Designing a minibinder against a stress-response A/B barrel protein

The target is a stress-response A/B barrel domain-containing protein from Alphaproteobacteria.

Target sequence: MSDRTFIRHVVLFSAKDQGDVARIVDGLSMLKNIPHASVFEVVQNNRVDALSGEIDVVVYAEFVDDAALQAYKAHQFYQDAIAIVRPLRDMRIAADF

Starting binder: SEEEEEELRRELAAVVEAAERQEELNPVEMMQAIIRGLMEVVDRWLRRGRLRLRFLLQIAARYFARALARNRRRWRRWRRERGEEEEEDDV

Predicted complex (target, then binder):
């Protein structure tokens, strides 16, 4: 199909403990303050049924180019978010495309 | 509308099933193909202008989670056979 000129960054997380989902969302929300993303959303997946319980949080972002994505990852708030989320999350699956 | 949401759900289910049928993919590649397929559906529905991005992501995340649940044992077996490797994760 047509090629996009921006980079789509999608990350899906699960929590080790369901009681920590809100803390994971709060930590990931720091990423909104990084100026390099053109679109940024943190979305909580409410576990409505038992079969949907593998993913708790989605981060969705768009970057105009790779330089913007790398600047986002280099930002101090990115490291701060890692420090909060890494010990609380179980699974992380990401796709950049 | 209820009819639009049923159509969305059918499209999301179809892209997951298509990715799961690709027997050449390892479990990580399959899950990444699922993410890409789900986002193609999200893009189409965003262009229609009837549903918001946050809502579409929430619905799509449920289809990803169900696919992961269906493939959890296969994914865990694949990781165990190759050894688990902890990454310094991006967020």
């Amino acid at each position: 199909m047509s090629d996009r000129t921006f980079i789509r960054h999608v990350v899906l997380f699960s929590a080790k403990d369901q009681g920590d989902v809100a803390r994971i969302v709060d930590g990931l929300s720091m990423l909104k303050n990084i100026p390099h993303a053109s679109v940024f959303e943190v979305v909580q997946n409410n576990r409505v049924d038992a079969l949907s319980g593998e993913i708790d949080v989605v981060v969705y972002a768009e970057f105009v180019d790779d330089a913007a994505l790398q600047a986002y990852k280099a930002h101090q708030f990115y490291q701060d978010a890692i420090a909060i989320v890494r010990p609380l999350r179980d699974m992380r699956i990401a796709a950049d495309f | 509308s209820e009819e639009e949401e049923e159509e969305l759900r059918r499209e999301l289910a179809a892209v997951v099933e298509a990715a799961e049928r690709q027997e050449e993919l390892n479990p990580v590649e399959m899950m990444q193909a699922i993410i890409r397929g789900l986002m193609e559906v999200v893009d189409r529905w965003l262009r229609r202008g009837r549903l918001r991005l946050r809502f579409l992501l929430q619905i799509a995340a449920r289809y990803f989670a169900r696919a992961l649940a269906r493939n959890r044992r296969r994914w865990r077996r694949w990781r165990r056979e190759r050894g688990e490797e902890e990454e310094e994760d991006d967020v």

Nothing here is measured experimentally; all structures and binding outcomes are computational predictions.

Carrying Q32W, the binder is predicted to bind far worse than the starting design, which is the incumbent, or best design so far. In the binder's second helix, Q32 hydrogen bonds to the backbone of target A94. With tryptophan there, no reliable bound arrangement emerges. The large, rigid ring probably cannot replace a slender amide beside the target's strand.

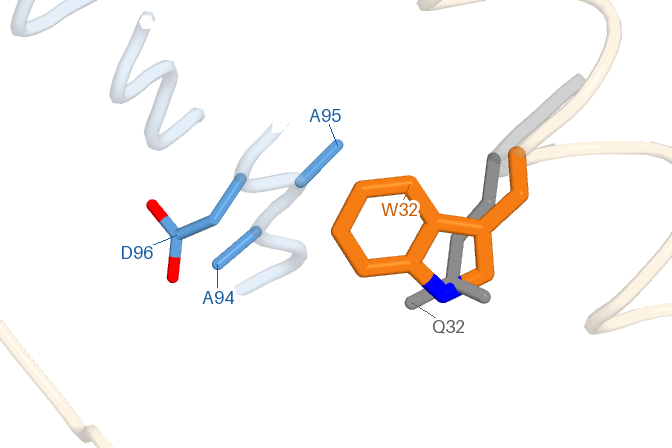
Q32W is overlaid on the earlier design's pose, with the old side chain gray, the new one orange, and target A94, A95 and D96 blue. Throughout, dashed lines are the polar contacts of just the one model drawn; some don't hold up in repeat predictions, and the text doesn't count them.

The A69R mutant is flagged in the prediction as probably indistinguishable from the incumbent. In the binder's third helix, A69 only grazes target L51 and E54, whereas arginine reaches the backbone of target A50 and forms a hydrogen bond. That bond may merely repay the cost of restraining a flexible side chain, and alanine stays.

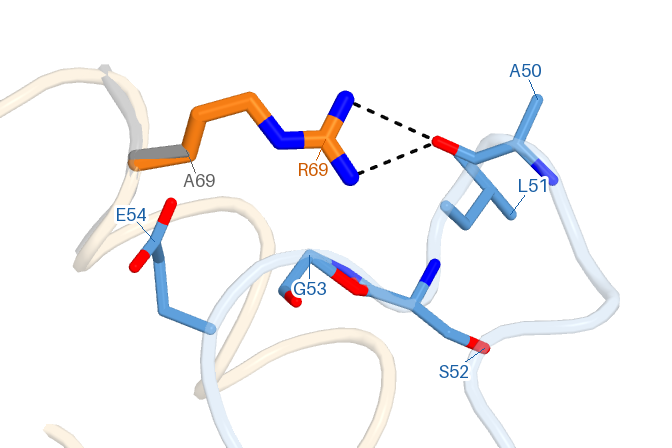
A69R is shown beside the target stretch from A50 to E54.

Per the model, R72I severely impairs recognition of the target. R72, in the binder's third helix, lies against target E54 and forms a salt bridge with it. Isoleucine has neither the charge nor the reach for this pairing, which may be why the mutant cannot be placed on the target with confidence.

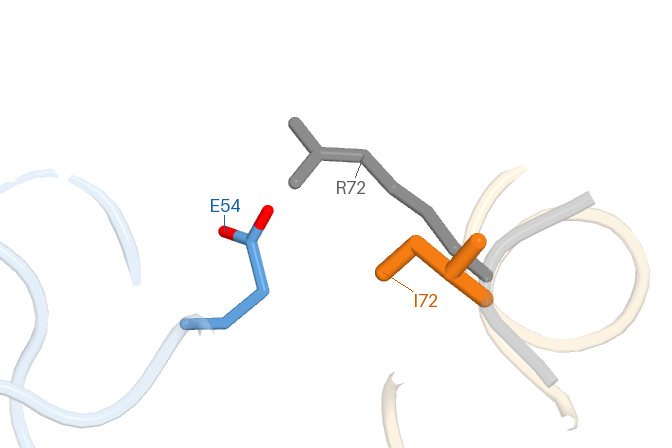
R72I is shown with target E54.

L57K makes predicted binding weaker. From the binder's third helix, L57 rests on target E41, V43 and Y60. Lysine finds no lasting partner, even with the acidic E41 available. Binder M31 gains contact with target I93, but binder M39 and L53 leave target Y60, and binder R54 stops packing against target E41. This patch seems to need nonpolar coverage more than another charge.

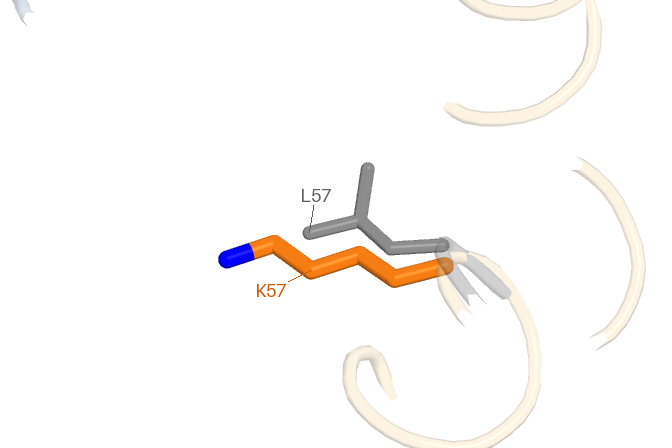
L57K is shown with the old binder overlaid on the new pose and no target residue near enough to draw.

Carrying M39E, the binder is expected to be greatly impaired in binding relative to the incumbent. M39, in its second helix, nestles against target R8, Y60 and F97, while the glutamate mutant yields no trustworthy complex. Pairing with the target's arginine might look attractive, but stripping water from a carboxylate beside aromatic rings probably costs too much.

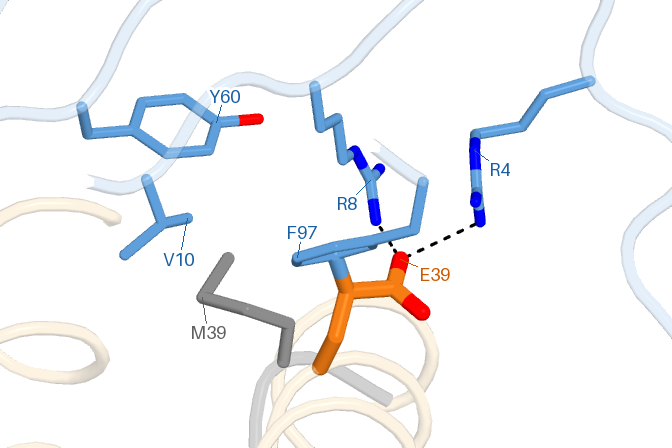
M39E is shown among target R4, R8, V10, Y60 and F97.

The prediction flags A69V as probably looser than the incumbent. Valine turns the alanine's glancing touch on target L51 and E54 into real packing, so the contacts alone do not explain the loss. Valine branches at its beta carbon and suits helices less well than alanine or arginine, a plausible hidden cost.

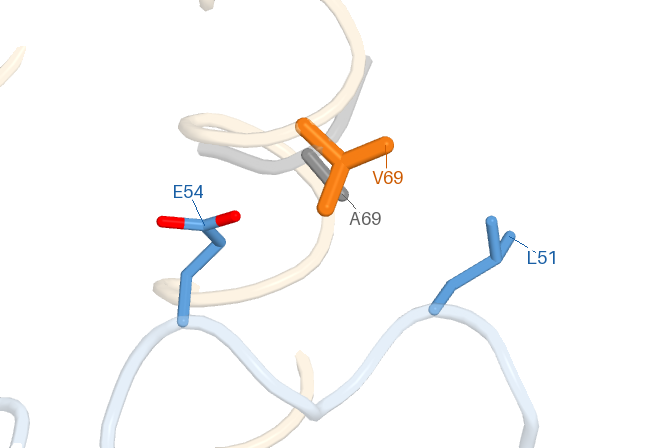
A69V is shown with target L51 and E54.

Per the model, I35K sharply impairs recognition. In the binder's second helix, I35 covers a hydrophobic patch of target V10, L12, A95 and F97. Lysine keeps only A95 of these, adds target I93, and hydrogen bonds to the backbone of target A94, a bond that binder Q32 loses. Binder M39 also comes away from target R8 and Y60. A charge on this oily surface appears to upset its neighbours too.

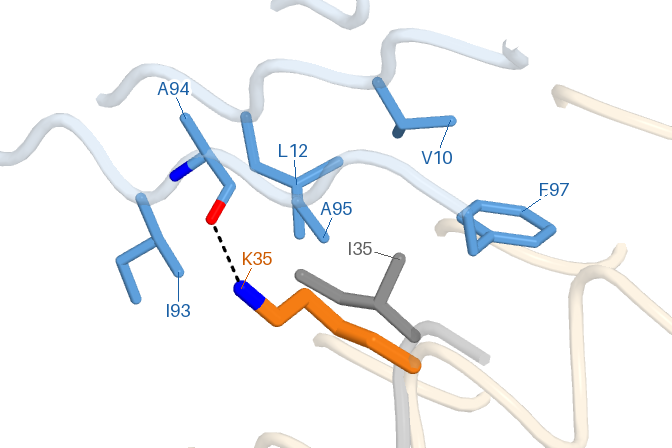
I35K is shown with target V10, L12, I93, A94, A95 and F97.

R66Y makes predicted binding stronger. In the binder's third helix, R66 hardly reaches target L51, whereas tyrosine lies against it. An aromatic face is probably a better partner for this loop leucine than a charged group. Elsewhere, binder M31 meets target I93, binder R62 hydrogen bonds to the backbone of target N46, and binder F64 trades target I93 for V58, so the benefit may be distributed. This mutant becomes the incumbent, and R66Y is carried forward.

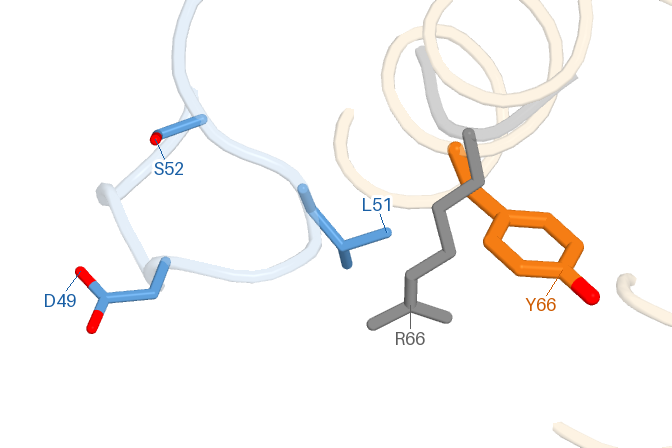
R66Y is shown beside target D49, L51 and S52.

Carrying R72W, the binder is predicted to fall far below the new incumbent in binding. The change removes the salt bridge to target E54, and no convincing docked structure remains. Since a large aromatic fares as poorly as isoleucine, the missing ingredient is probably charge rather than size.

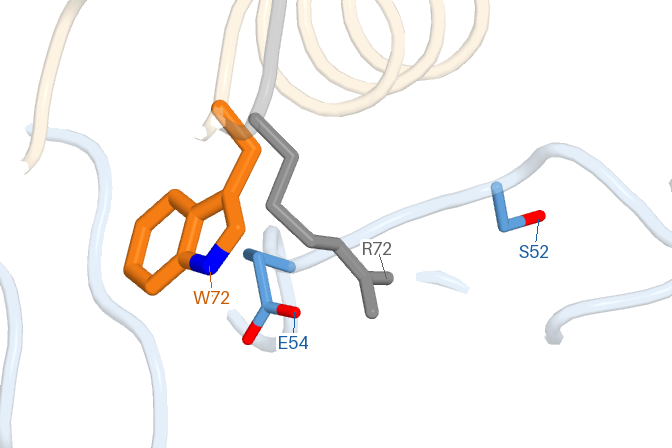
R72W is shown with target S52 and E54.

I35L is flagged by the model as probably looser than the incumbent. Where isoleucine spans target V10, L12, A95 and F97, leucine holds only L12. Binder M31 loses target I93 and binder M39 loses target Y60, and gains such as a salt bridge from binder E40 to target R4 do not compensate. Taken with I35K, this suggests that the patch selects for shape as well as hydrophobicity.

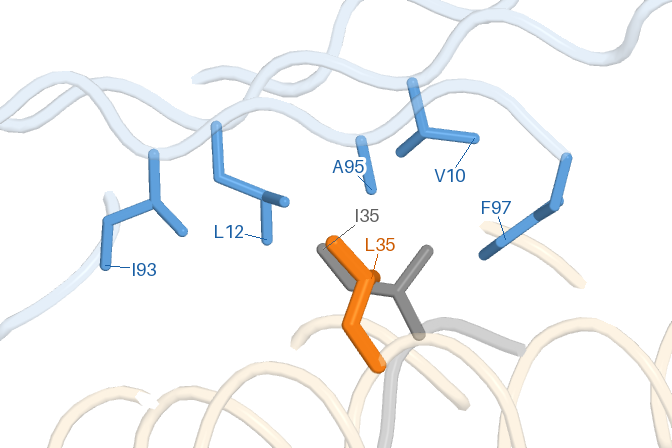
I35L is shown with target V10, L12, I93, A95 and F97.

Per the model, A69G probably impairs recognition. The alanine's faint contact with target E54 disappears, as does a salt bridge between binder R79 and target D90. Glycine tends to loosen helices, so one inference fits every substitution here: helix-friendly alanine and arginine are tolerated, while valine and glycine carry a penalty.

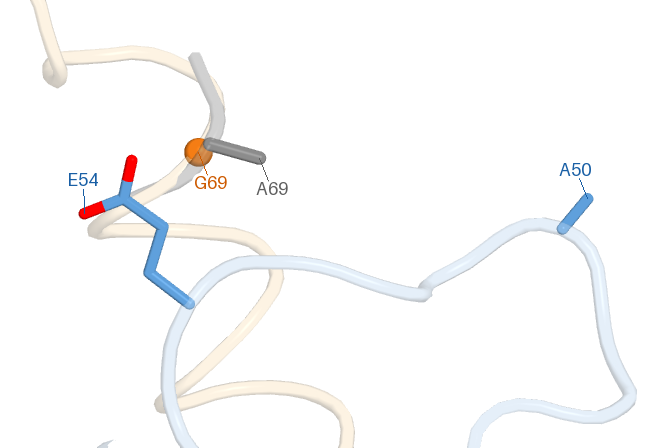
A69G is shown with target A50 and E54.

R54P makes predicted binding essentially no different. Early in the binder's third helix, R54 forms a salt bridge with target E41, hydrogen bonds to the backbone of target V42 and leans on target V43. Proline simply rests against E41, while contacts farther along shift, with binder R79 replacing binder L68 on target M91. Proline is often tolerated near the start of a helix, which may offset the lost polar bonds. The change is not kept.

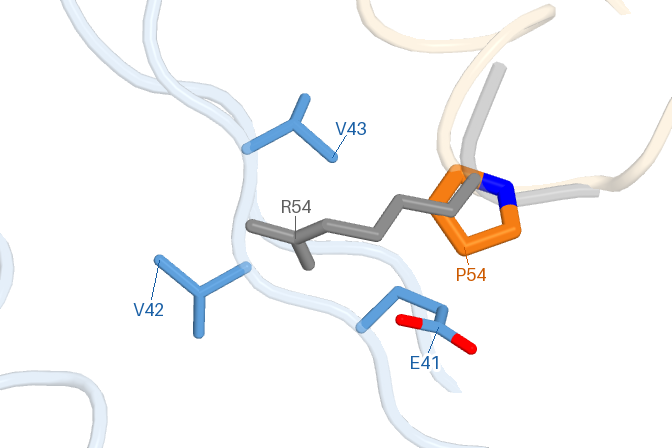
R54P is shown beside target E41, V42 and V43.

Carrying L53I, the binder has much weaker computed binding than the incumbent. L53, in its third helix, touches target E41 and Y60, but isoleucine retains only Y60. The effect spreads: binder Q32 loses its hydrogen bond to target A94, binder M31 leaves target I93, and binder F64 moves from target V58 to I93. Bringing the branch closer to the backbone may alter how both helices sit.

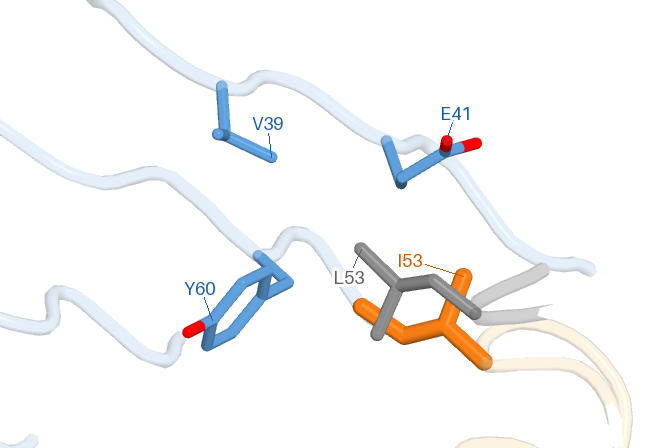
L53I is shown with target V39, E41 and Y60.

The model flags D90Y as probably binding on a par with the incumbent. In the binder's tail, D90 contacts target I82 and forms salt bridges with target R86 and R89. Tyrosine gives these up and makes a backbone hydrogen bond to target R92. The tail seems able to settle in more than one way, and the aspartate stays.

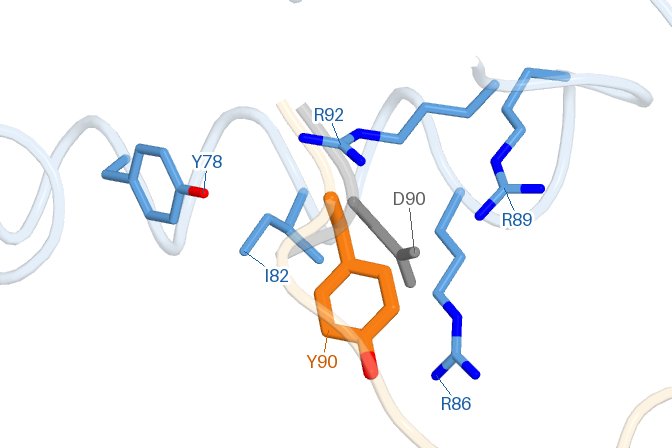
Binder change D90Y is shown with target Y78, I82, R86, R89 and R92.

Per the model, R54M greatly impairs recognition. Methionine lies against target E41 and V43 but lacks the arginine's salt bridge and hydrogen bond. Proline also lacks them and is tolerated, so their loss cannot be the whole explanation. The difference may lie in the binder's second helix, where M31, Q32 and I35 now lose their respective contacts with target I93, A94 and V10.

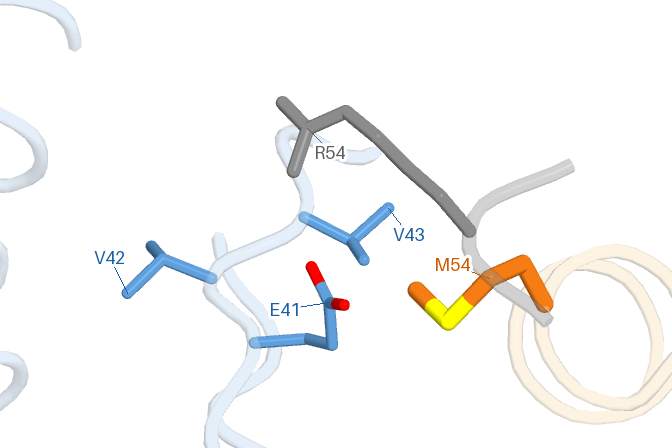
R54M is shown beside target E41, V42 and V43.

E88V makes computed binding stronger. In the binder's tail, glutamate only brushes target I82, and valine only brushes target R86. Binder R62 even loses its hydrogen bond to target N46, so the contacts do not account for the gain. This mutant becomes the incumbent, now carrying R66Y/E88V.

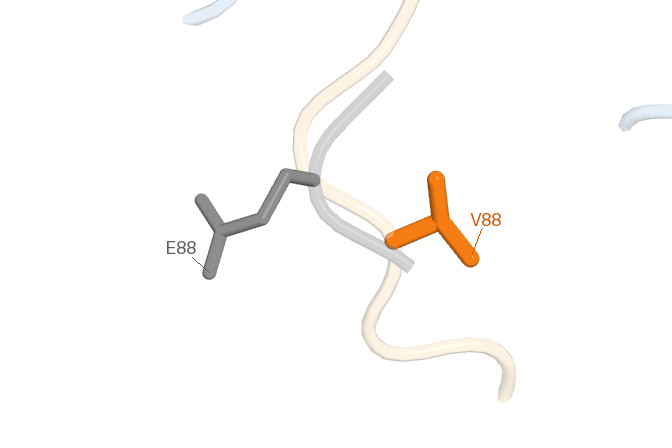
E88V is shown with no target residue near enough to draw.

Carrying A61M, the binder is predicted to bind less well than this incumbent. In its third helix, A61 sits against target N45, while methionine also reaches target V43, I55, V57 and V58. Meanwhile binder F64 shifts from target V58 to I93, and binder M31 and Q32 lose their packing on target I93 and A95. The longer side chain probably wins its contacts by crowding a fit that is already close.

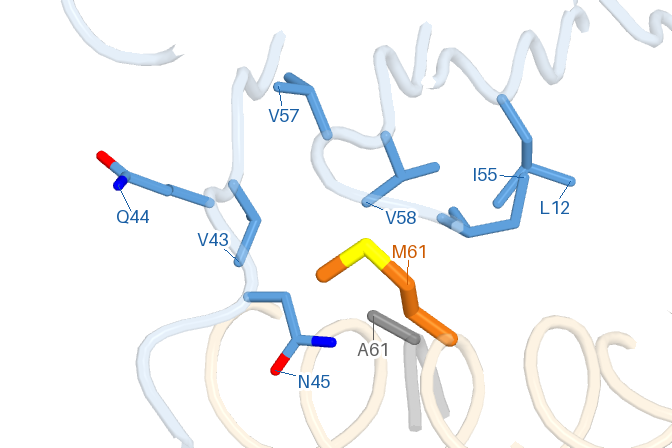
A61M is shown among target residues including V43, N45, I55, V57 and V58.

The prediction flags R36I as probably looser than the incumbent. At this position in the binder's second helix, both side chains touch target F97. Farther away, binder R62 loses a salt bridge to target D49, and binder A65 leaves target L51. Arginine's flat, cationic end may suit the aromatic ring better, though the local contacts do not settle the cause.

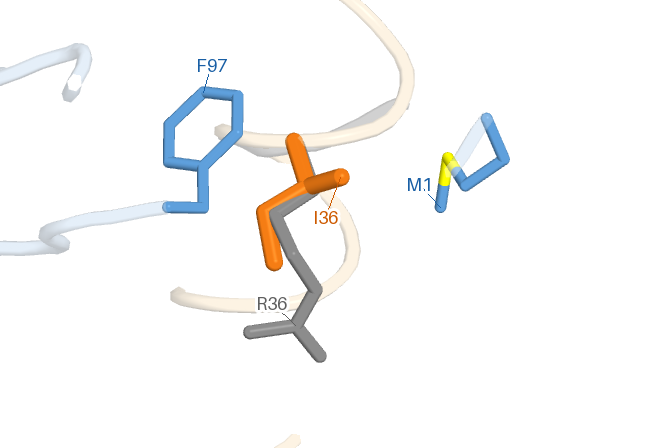
R36I is shown with target M1 and F97.

Per the model, R72I, now made on the R66Y/E88V background, again severely impairs recognition. The salt bridge to target E54 is removed, and the mutant has no dependable placement on the target. The gains elsewhere apparently cannot substitute for this arginine.

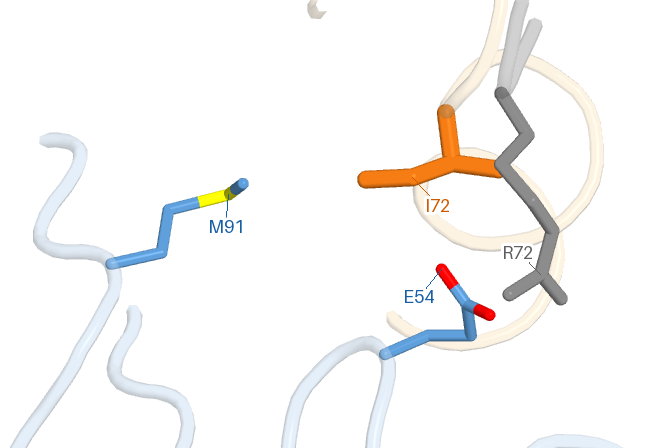
R72I is overlaid on the earlier design's pose, with target E54 and M91.

The best design overall is R66Y/E88V, which is predicted to bind far better than the start and has a confidently modelled interface.

Final binder: SEEEEEELRRELAAVVEAAERQEELNPVEMMQAIIRGLMEVVDRWLRRGRLRLRFLLQIAARYFAYALARNRRRWRRWRRERGEEEEVDDV

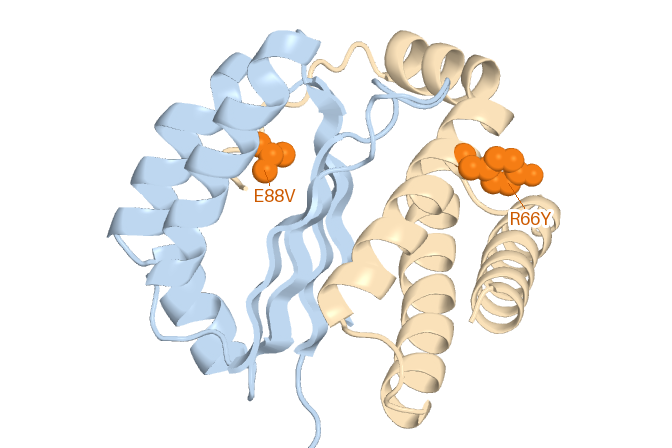
The whole final complex is shown with the target pale blue, the binder pale orange, and the R66Y/E88V side chains as orange spheres.

The predictions favor a binder that covers this target's strands with closely fitted nonpolar side chains. On the binder, that means isoleucine at 35 for target V10, L12, A95 and F97, methionine at 39 for target R8, Y60 and F97, and leucines at 53 and 57 around target Y60. They also favor glutamine at binder position 32 for the backbone of target A94, arginine at 72 for target E54, and arginine at 36 against target F97. Binder position 54 accepts arginine or proline but not methionine, 61 does better with alanine than methionine, and 69 appears to want a good helix former.

Tyrosine at binder position 66 and valine at 88 improve predicted binding, although neither is among the steady contacts in the final model. The predictions argue against charges at binder positions 35, 39 and 57, swaps between leucine and isoleucine at 35 and 53, tryptophan at 32, and hydrophobic replacements at 72. They also discourage adding local contacts at the expense of the fit across the rest of the interface.